# Fitting a nanobody to a bacterial inorganic triphosphatase

The site on this bacterial inorganic triphosphatase spans strands, loops and a short stretch of helix, with acidic and basic side chains interspersed among aromatic rings. A binder has to cover that uneven surface without burying polar groups that lack partners. Every structure and binding outcome here was computed; none was measured.

Target sequence: MAKEIERKFLVIGDEWRKLAKGTHYRQGYLNSAKERTVRIRTIDDKAFLTIKGITVGVTRMEYEYEIPHADCVAMLENLAEKPIIEKSRYKIKDGDVTWEVDEFFGVNQGLIVAEVELKSEDQAFNKPSWVGEEISSDPRYFNSNLVANPYTTWKK

Starting nanobody: QVQLVESGGGLVQAGGSLRLSCAASGRTFSKLEFAWFRQAPGKEREFVAAVLKYGTTRYADSVKGRFTISRDNAKNTVFLQMNSLKPEDTAVYYCAAAERFGGFGYEGGYDYWGQGTQVTVSS

A model of the two together, with the target as the first chain:
């Protein structure tokens, strides 16, 4: 089973918004230690508990369970480490690839990132006109760094 | 079915303020996502602001800092507070609602629409 290979980009303009229906996520961590991450999240009207181990090479232990939505909301409000992550995700198919455009809210308000999932590191793909600068290697945009230094705190 | 009725439109001088209301009925208000759109004569309908069931908001760039969307679940009403109005804000303003989030700024993601209320900003 091939592991996910992703490249990450900034987004230009608003043309992408009409290309797919969005899905809204609210997520938080009951434990953010990388050795045993416990994440809860709502995805529109569904909710999930996810437990992940540390990545070893290209593999990671992962267990995911659907949980009652109301319980997840209560845990996000009362138990999750703050701040929680809130975003809307749009899945846009373009030829052989699917782009995931994430628009962030709350402490990351204003950040919009596009990711493309590839079957191999050298898979060719077209860049739509709304795809901007590649940020795959920019540590400021890593999830861990966005928790510690949210986008809204970056120098303006 | 959801019915949406807008009110609070009218004529106002540039720099002035108006507060639009959208009363919703027919379905549980707290489970709906709401947005305001507007349409000036001869132009396509454009996104103004949205508020999700859990309070998250988004605004079009042209209205950021001047307009505030809010919802009052006890009154089954969505509001659009419009400050520092400009002549280019002149339009028919429409309230829209959806049972599931369909994306900010995407009018096809909204299932229910009001009849609109006219806002005219004079210089």
């Amino acid at each position: 089973m091939a592991k996910e290979i992703e490249r990450k980009f900034l987004v230009i303009g608003d043309e992408w918004r009409k290309l797919a229906k969005g899905t809204h996520y609210r997520q938080g961590y009951l434990n953010s230690a990388k050795e045993r991450t416990v994440r809860i999240r709502t995805i529109d009207d569904k909710a999930f508990l996810t437990i992940k181990g540390i990545t070893v090479g290209v593999t990671r232990m992962e267990y995911e369970y659907e949980i009652p939505h109301a319980d997840c909301v209560a845990m996000l409000e009362n138990l999750a480490e703050k701040p929680i992550i809130e975003k809307s995700r749009y899945k846009i198919k373009d030829g052989d690839v699917t782009w995931e455009v994430d628009e962030f809210f709350g402490v990351n308000q204003g950040l919009i990132v596009a990711e493309v999932e590839l079957k191999s590191e050298d898979q060719a793909f077209n860049k739509p006109s709304w795809v901007g600068e590649e940020i795959s290697s920019d540590p400021r945009y890593f999830n861990s760094n966005l928790v510690a230094n949210p986008y809204t705190t970056w120098k303006k | 079915q959801v019915q949406l009725v807008e009110s609070g439109g009218g004529l106002v001088q540039a720099g002035g303020s108006l507060r639009l209301s959208c009363a919703a009925s027919g379905r549980t208000f707290s489970k709906l996502e709401f947005a305001w759109f507007r349409q000036a004569p001869g132009k396509e309908r454009e996104f103004v602001a949205a508020v999700l069931k859990y309070g998250t908001t988004r605004y079009a760039d042209s209205v950021k800092g001047r307009f505030t969307i809010s919802r009052d679940n006890a009154k089954n009403t969505v509001f659009l507070q419009m400050n520092s109005l400009k002549p280019e804000d002149t339009a028919v303003y429409y309230c829209a609602a959806a049972e599931r989030f369909g994306g900010f700024g995407y009018e096809g993601g909204y299932d229910y629409w009001g009849q609109g209320t006219q806002v005219t900003v004079s210089s």

Numbering runs sequentially along each chain and follows no antibody scheme. Each step was compared with the reference, the best design up to that point. The first reference was the starting nanobody, which could not be placed on the target with confidence.

## Step 1: F34V

The binder's F34, in CDR1, had no reliable contacts before it was reduced to valine. Predicted affinity was lower. The variant also lacked a dependable pose, leaving no structural explanation.

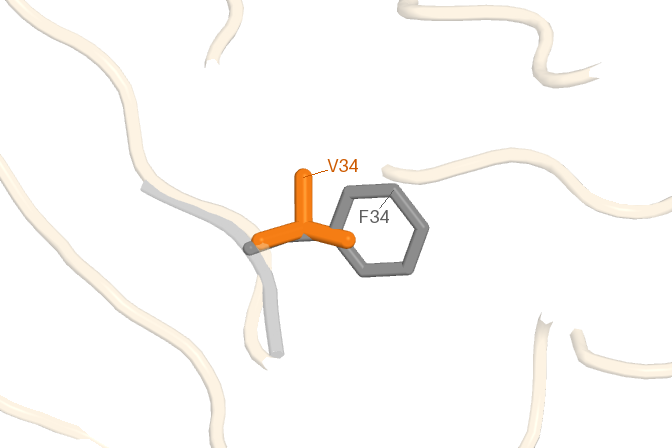
F34V, with no target residue close enough to draw; in all close-ups the old side chain is gray, the new one orange and target residues blue. Dashes in these pictures mark polar contacts in a single prediction; some don't hold up in repeat predictions, and the text doesn't count them.

## Step 2: L52V/R58Y

In CDR2, L52 was shortened and R58 made aromatic, neither having known partners. The pair was predicted to bind more weakly. Its placement stayed uncertain, and the two effects could not be separated.

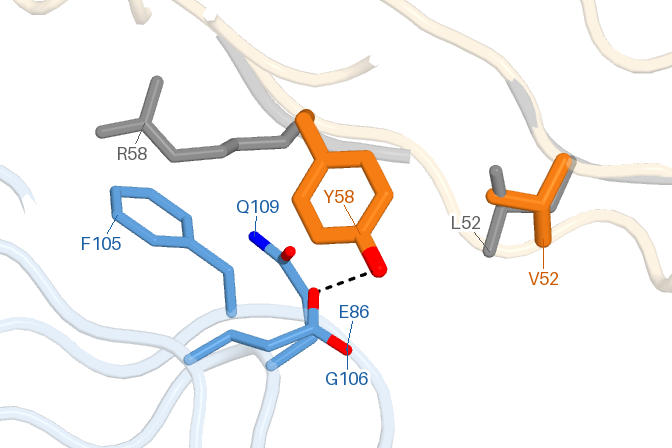
L52V/R58Y with target E86, F105, G106 and Q109.

## Step 3: F101L/G102N

Two CDR3 residues without established contacts changed: F101 lost its ring and G102 gained an amide. Predicted affinity fell, and no trustworthy interface emerged to show why.

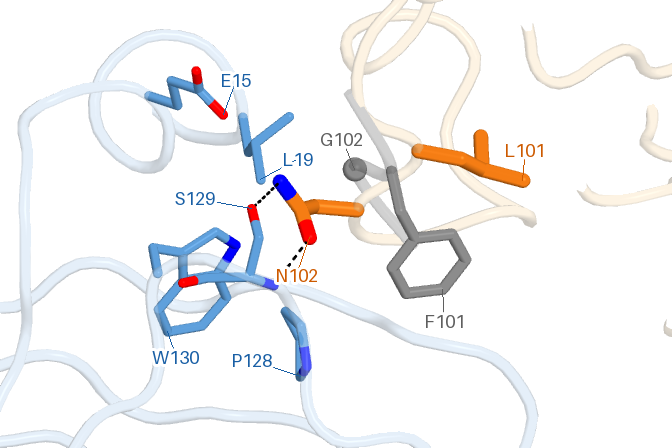
F101L/G102N with target E15, L19, P128, S129 and W130.

## Step 4: F104W

F104 in CDR3, likewise without assigned partners, was enlarged to tryptophan. The model predicted weaker binding. The larger ring did not settle the nanobody on any site.

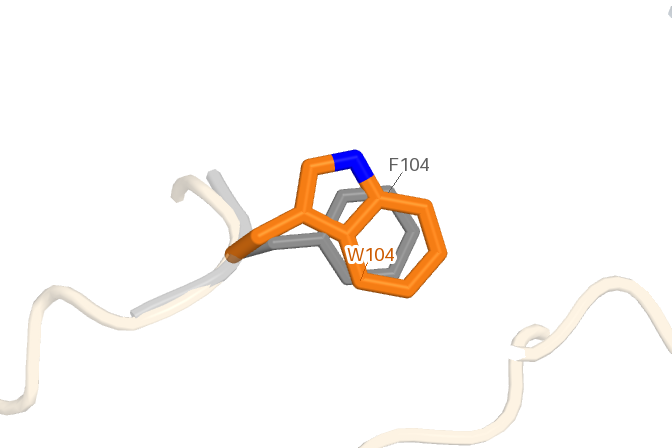
F104W, with no target residue within drawing range.

## Step 5: R58K/G102V

Lysine kept the charge at binder position 58, while valine added a branch at 102; the old residues had no defined contacts. Predicted affinity was lower, again with too uncertain a pose to interpret.

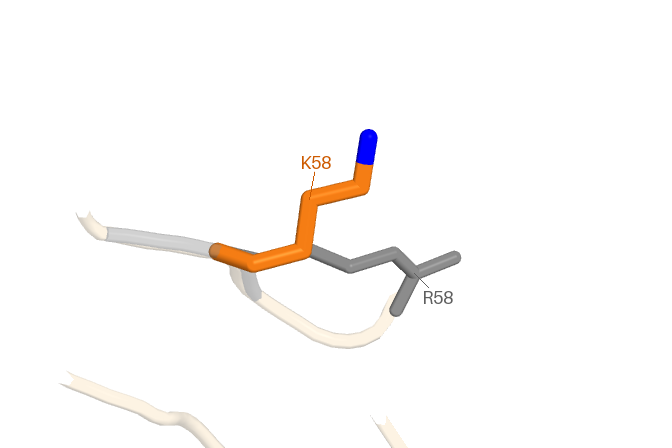
R58K, with no target residue near enough to show.

## Step 6: R100V/F101L

Aliphatic side chains replaced a charge and a ring in CDR3, where contacts were still unknown. This variant was predicted to bind more weakly and found no clear position on the target.

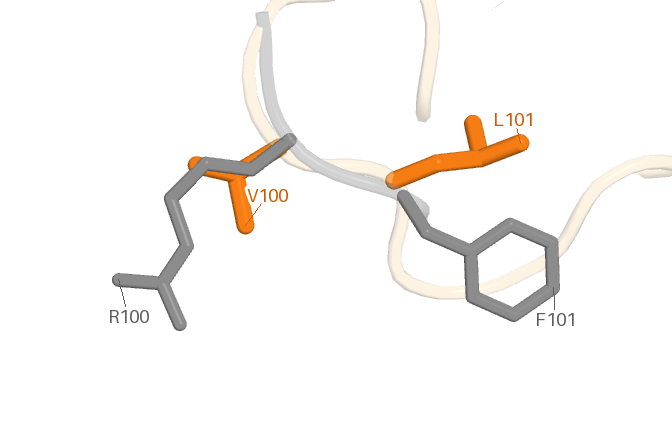
R100V/F101L, with no target residue close enough to appear.

## Step 7: F101Q

F101, with no partners identified, was swapped alone for polar glutamine. Predicted affinity dropped. That suggested a preference for phenylalanine, though no reliable pose backed the inference.

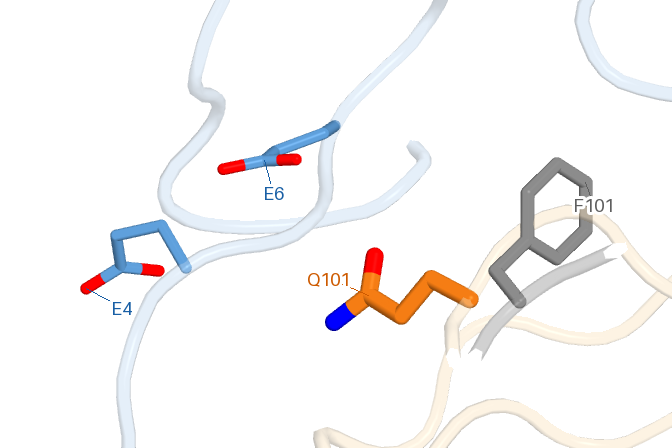
F101Q with target E4 and E6.

## Step 8: R58G

R58 in CDR2, which had no assignable contacts, lost its side chain entirely. Predicted affinity was far higher, and this became the reference. The nanobody now had a confident pose, in which G58 only grazed target F105.

Glycine offered little contact itself, so the gain probably came from removing an obstruction or freeing the backbone, letting neighbouring residues reach the target. The earlier tyrosine and lysine variants were consistent with this, although each carried a second swap.

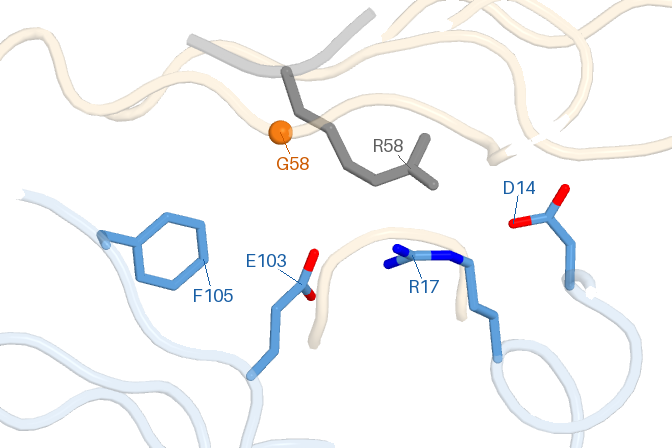
R58G with target D14, R17, E103 and F105.

## Step 9: Y54R/F101M

Y54 in CDR2 had rested against target H69 and V73, and F101 in CDR3 against target G22, T23, H24 and S88. With arginine and methionine there, predicted binding was much weaker and the pose became unreliable. Flexible chains may have replaced flat rings poorly, but neither swap could be blamed alone.

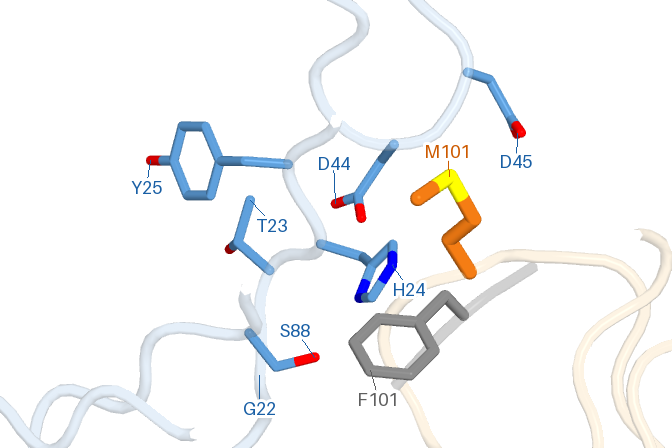
F101M, laid onto the reference pose, with target G22, T23, H24 and S88.

## Step 10: T56G

T56 in CDR2 had hydrogen-bonded to target E86 and packed against both E86 and F105. Changing it to glycine lowered predicted affinity sharply, and no dependable pose remained. The likely cause was the joint loss of a hydroxyl suited to the carboxylate and a methyl suited to packing.

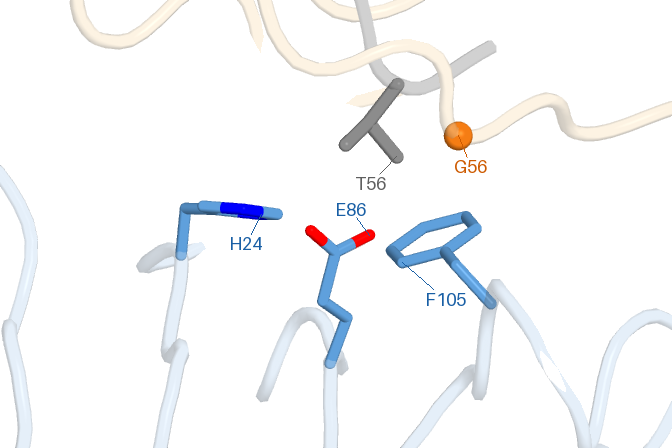
T56G with target H24, E86 and F105.

## Step 11: F104H

The binder's F104 had leaned on target F105, while its backbone hydrogen-bonded to target R17 and Y90. The histidine variant was predicted to bind far more weakly and could not be placed reliably. A smaller, more polar ring probably matched the target's phenylalanine less well, perhaps unsettling the backbone bonds too.

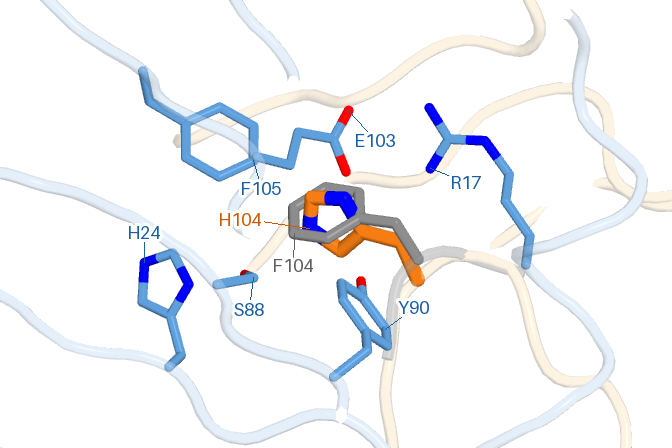
F104H, laid onto the reference pose, with target R17, Y90, E103 and F105.

## Step 12: Y106E

Y106 in CDR3, which lay along target K18, L19, A20 and K21, became glutamate. Predicted affinity was much lower, and confidence in the pose was lost. Despite the two lysines, this patch seemed to need a broad ring against its nonpolar atoms more than an opposite charge.

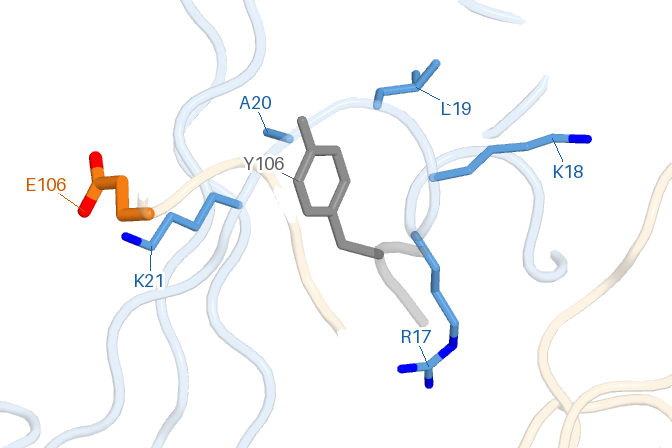
Y106E, laid onto the reference pose, with target R17, K18, L19, A20 and K21.

## Step 13: Y54T/Y59F

Both swaps were in CDR2, where Y54 had packed against target H69 and V73 and Y59 had made a backbone hydrogen bond to target R17. The pair was predicted to bind more tightly and became the reference, carrying R58G with it.

T54 made no persistent target contact, and F59 kept the backbone bond, which needs no side-chain hydroxyl. The packing of Y54 therefore appeared dispensable. The contacts did not explain the gain or reveal which swap supplied it.

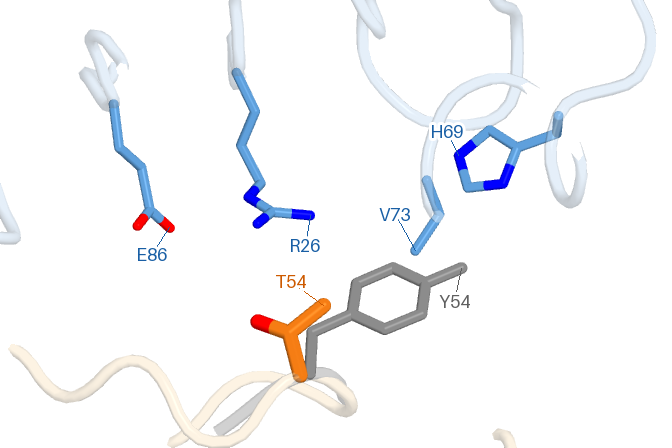
Y54T with target R26, H69, V73 and E86.

## Step 14: T54N

The binder's T54, without a lasting partner on the target, was changed to asparagine. Predicted affinity fell steeply, and the pose was no longer trustworthy. Direct contacts could not account for this; an effect on the shape of CDR2 was one possibility.

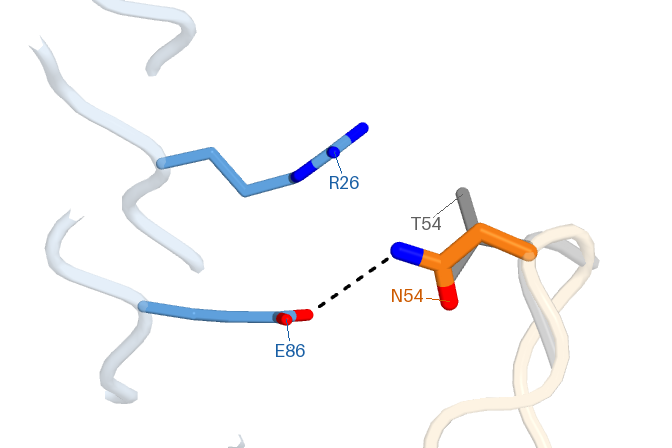
T54N with target R26 and E86.

## Step 15: F101L/G105D

In this reference, F101 covered target G22, T23 and H24 and made a backbone hydrogen bond to target K21, while the binder's G105 just brushed target R17 and K18. With leucine and aspartate in their places, predicted binding was far weaker and the placement uncertain. Leucine may have covered the strand poorly, or aspartate may have crowded the helix or strained CDR3.

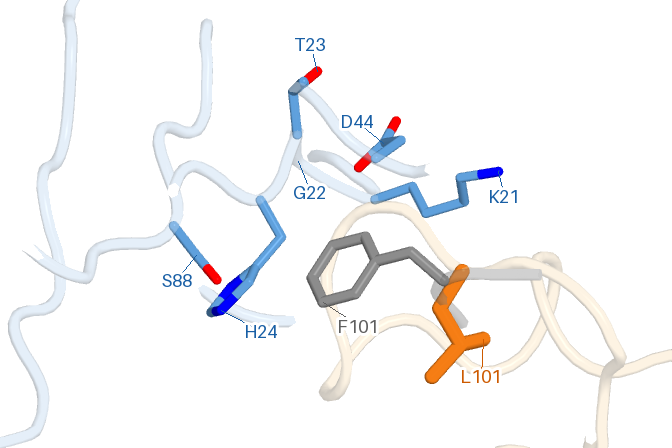
F101L, laid onto the reference pose, with target K21, G22, T23 and H24.

## Step 16: T56S/F59H

In CDR2, T56 had hydrogen-bonded to target E86 and packed on E86 and F105, and the backbone of F59 had bonded to target R17. Serine and histidine at these positions gave much lower predicted affinity.

S56 kept the hydrogen bond and the F105 contact but stopped packing on E86, while H59 only skimmed target D14 and R17. Backbone hydrogen bonds from binder S62, F101 and F104 to target D14, K21 and R17, respectively, disappeared. Binder T54 gained a bond to target E86. Binder D61 gained one to the backbone of target G13, but also came near the like charge of D14. The pair seemed to have shifted the whole interface, trading established bonds for a poorer arrangement.

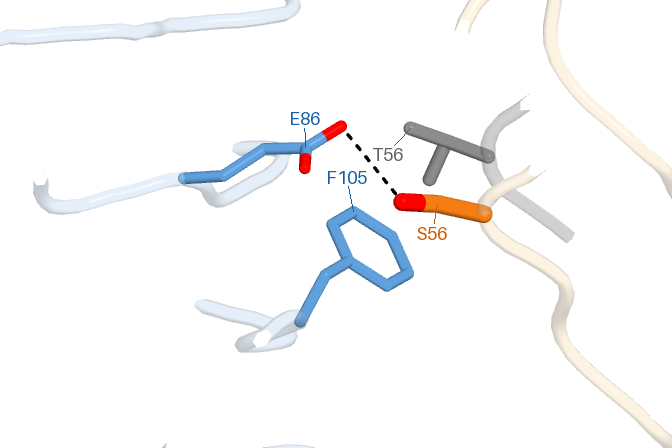
T56S with target E86 and F105.

## Step 17: T54R/T56K

Positive charges replaced two CDR2 threonines: T54, with no stable contact, and T56, with its bond to target E86 and packing on E86 and F105. The variant was predicted to bind much more weakly and had no reliable pose. Although E86 offered an opposite charge, long side chains probably could not reproduce the close fit of threonine.

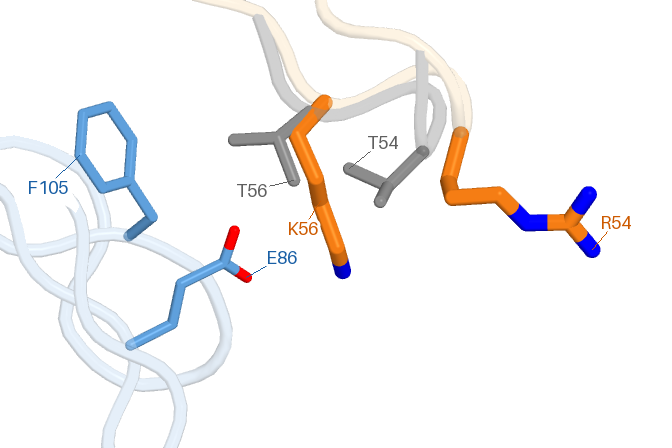
T54R/T56K, laid onto the reference pose, with target E86 and F105.

## Y54T/R58G/Y59F and what the target wants

The best design was the reference from step 13, with a confidently modelled interface and far higher predicted affinity than the start.

Final nanobody: QVQLVESGGGLVQAGGSLRLSCAASGRTFSKLEFAWFRQAPGKEREFVAAVLKTGTTGFADSVKGRFTISRDNAKNTVFLQMNSLKPEDTAVYYCAAAERFGGFGYEGGYDYWGQGTQVTVSS

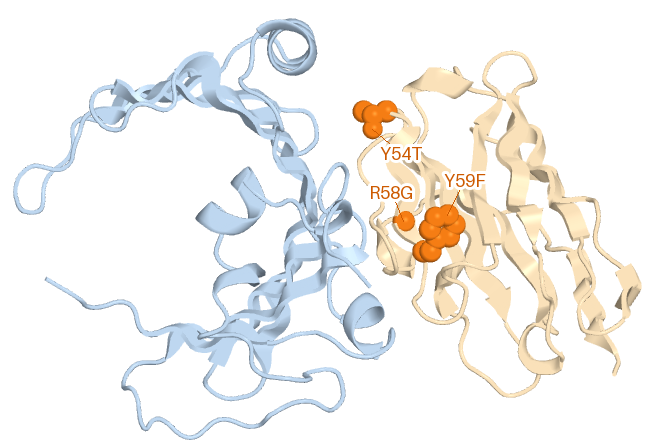
The final complex, with the target pale blue, the binder pale orange and side chains that differ from the start as orange spheres.

In CDR2, the predictions favored glycine at 58, the swap behind the large gain, and threonine at 56, which could both bond to target E86 and pack against F105. T54 and F59 were favored as a pair. Binder L52 packed on target H24, and backbone hydrogen bonds linked T57 to target Q109 and F59 to target R17.

In CDR3, the predictions favored aromatic rings: F101 over target G22, T23 and H24, F104 against target F105, and Y106 along target K18, A20 and K21. The backbones of F101 and F104 also bonded to target K21 and R17, respectively.

The framework contributed too, though it was never varied. Its E44 formed a salt bridge with target K18, F47 packed on target R17, and D61 and S62 made backbone hydrogen bonds to target D14.

The predictions argued against bulk at binder position 58, asparagine at 54, loss of the threonine at 56, and replacement of the CDR3 rings with polar or flexible side chains. Above all, they favored close packing and backbone hydrogen bonds over new charges placed beside the target's charged residues.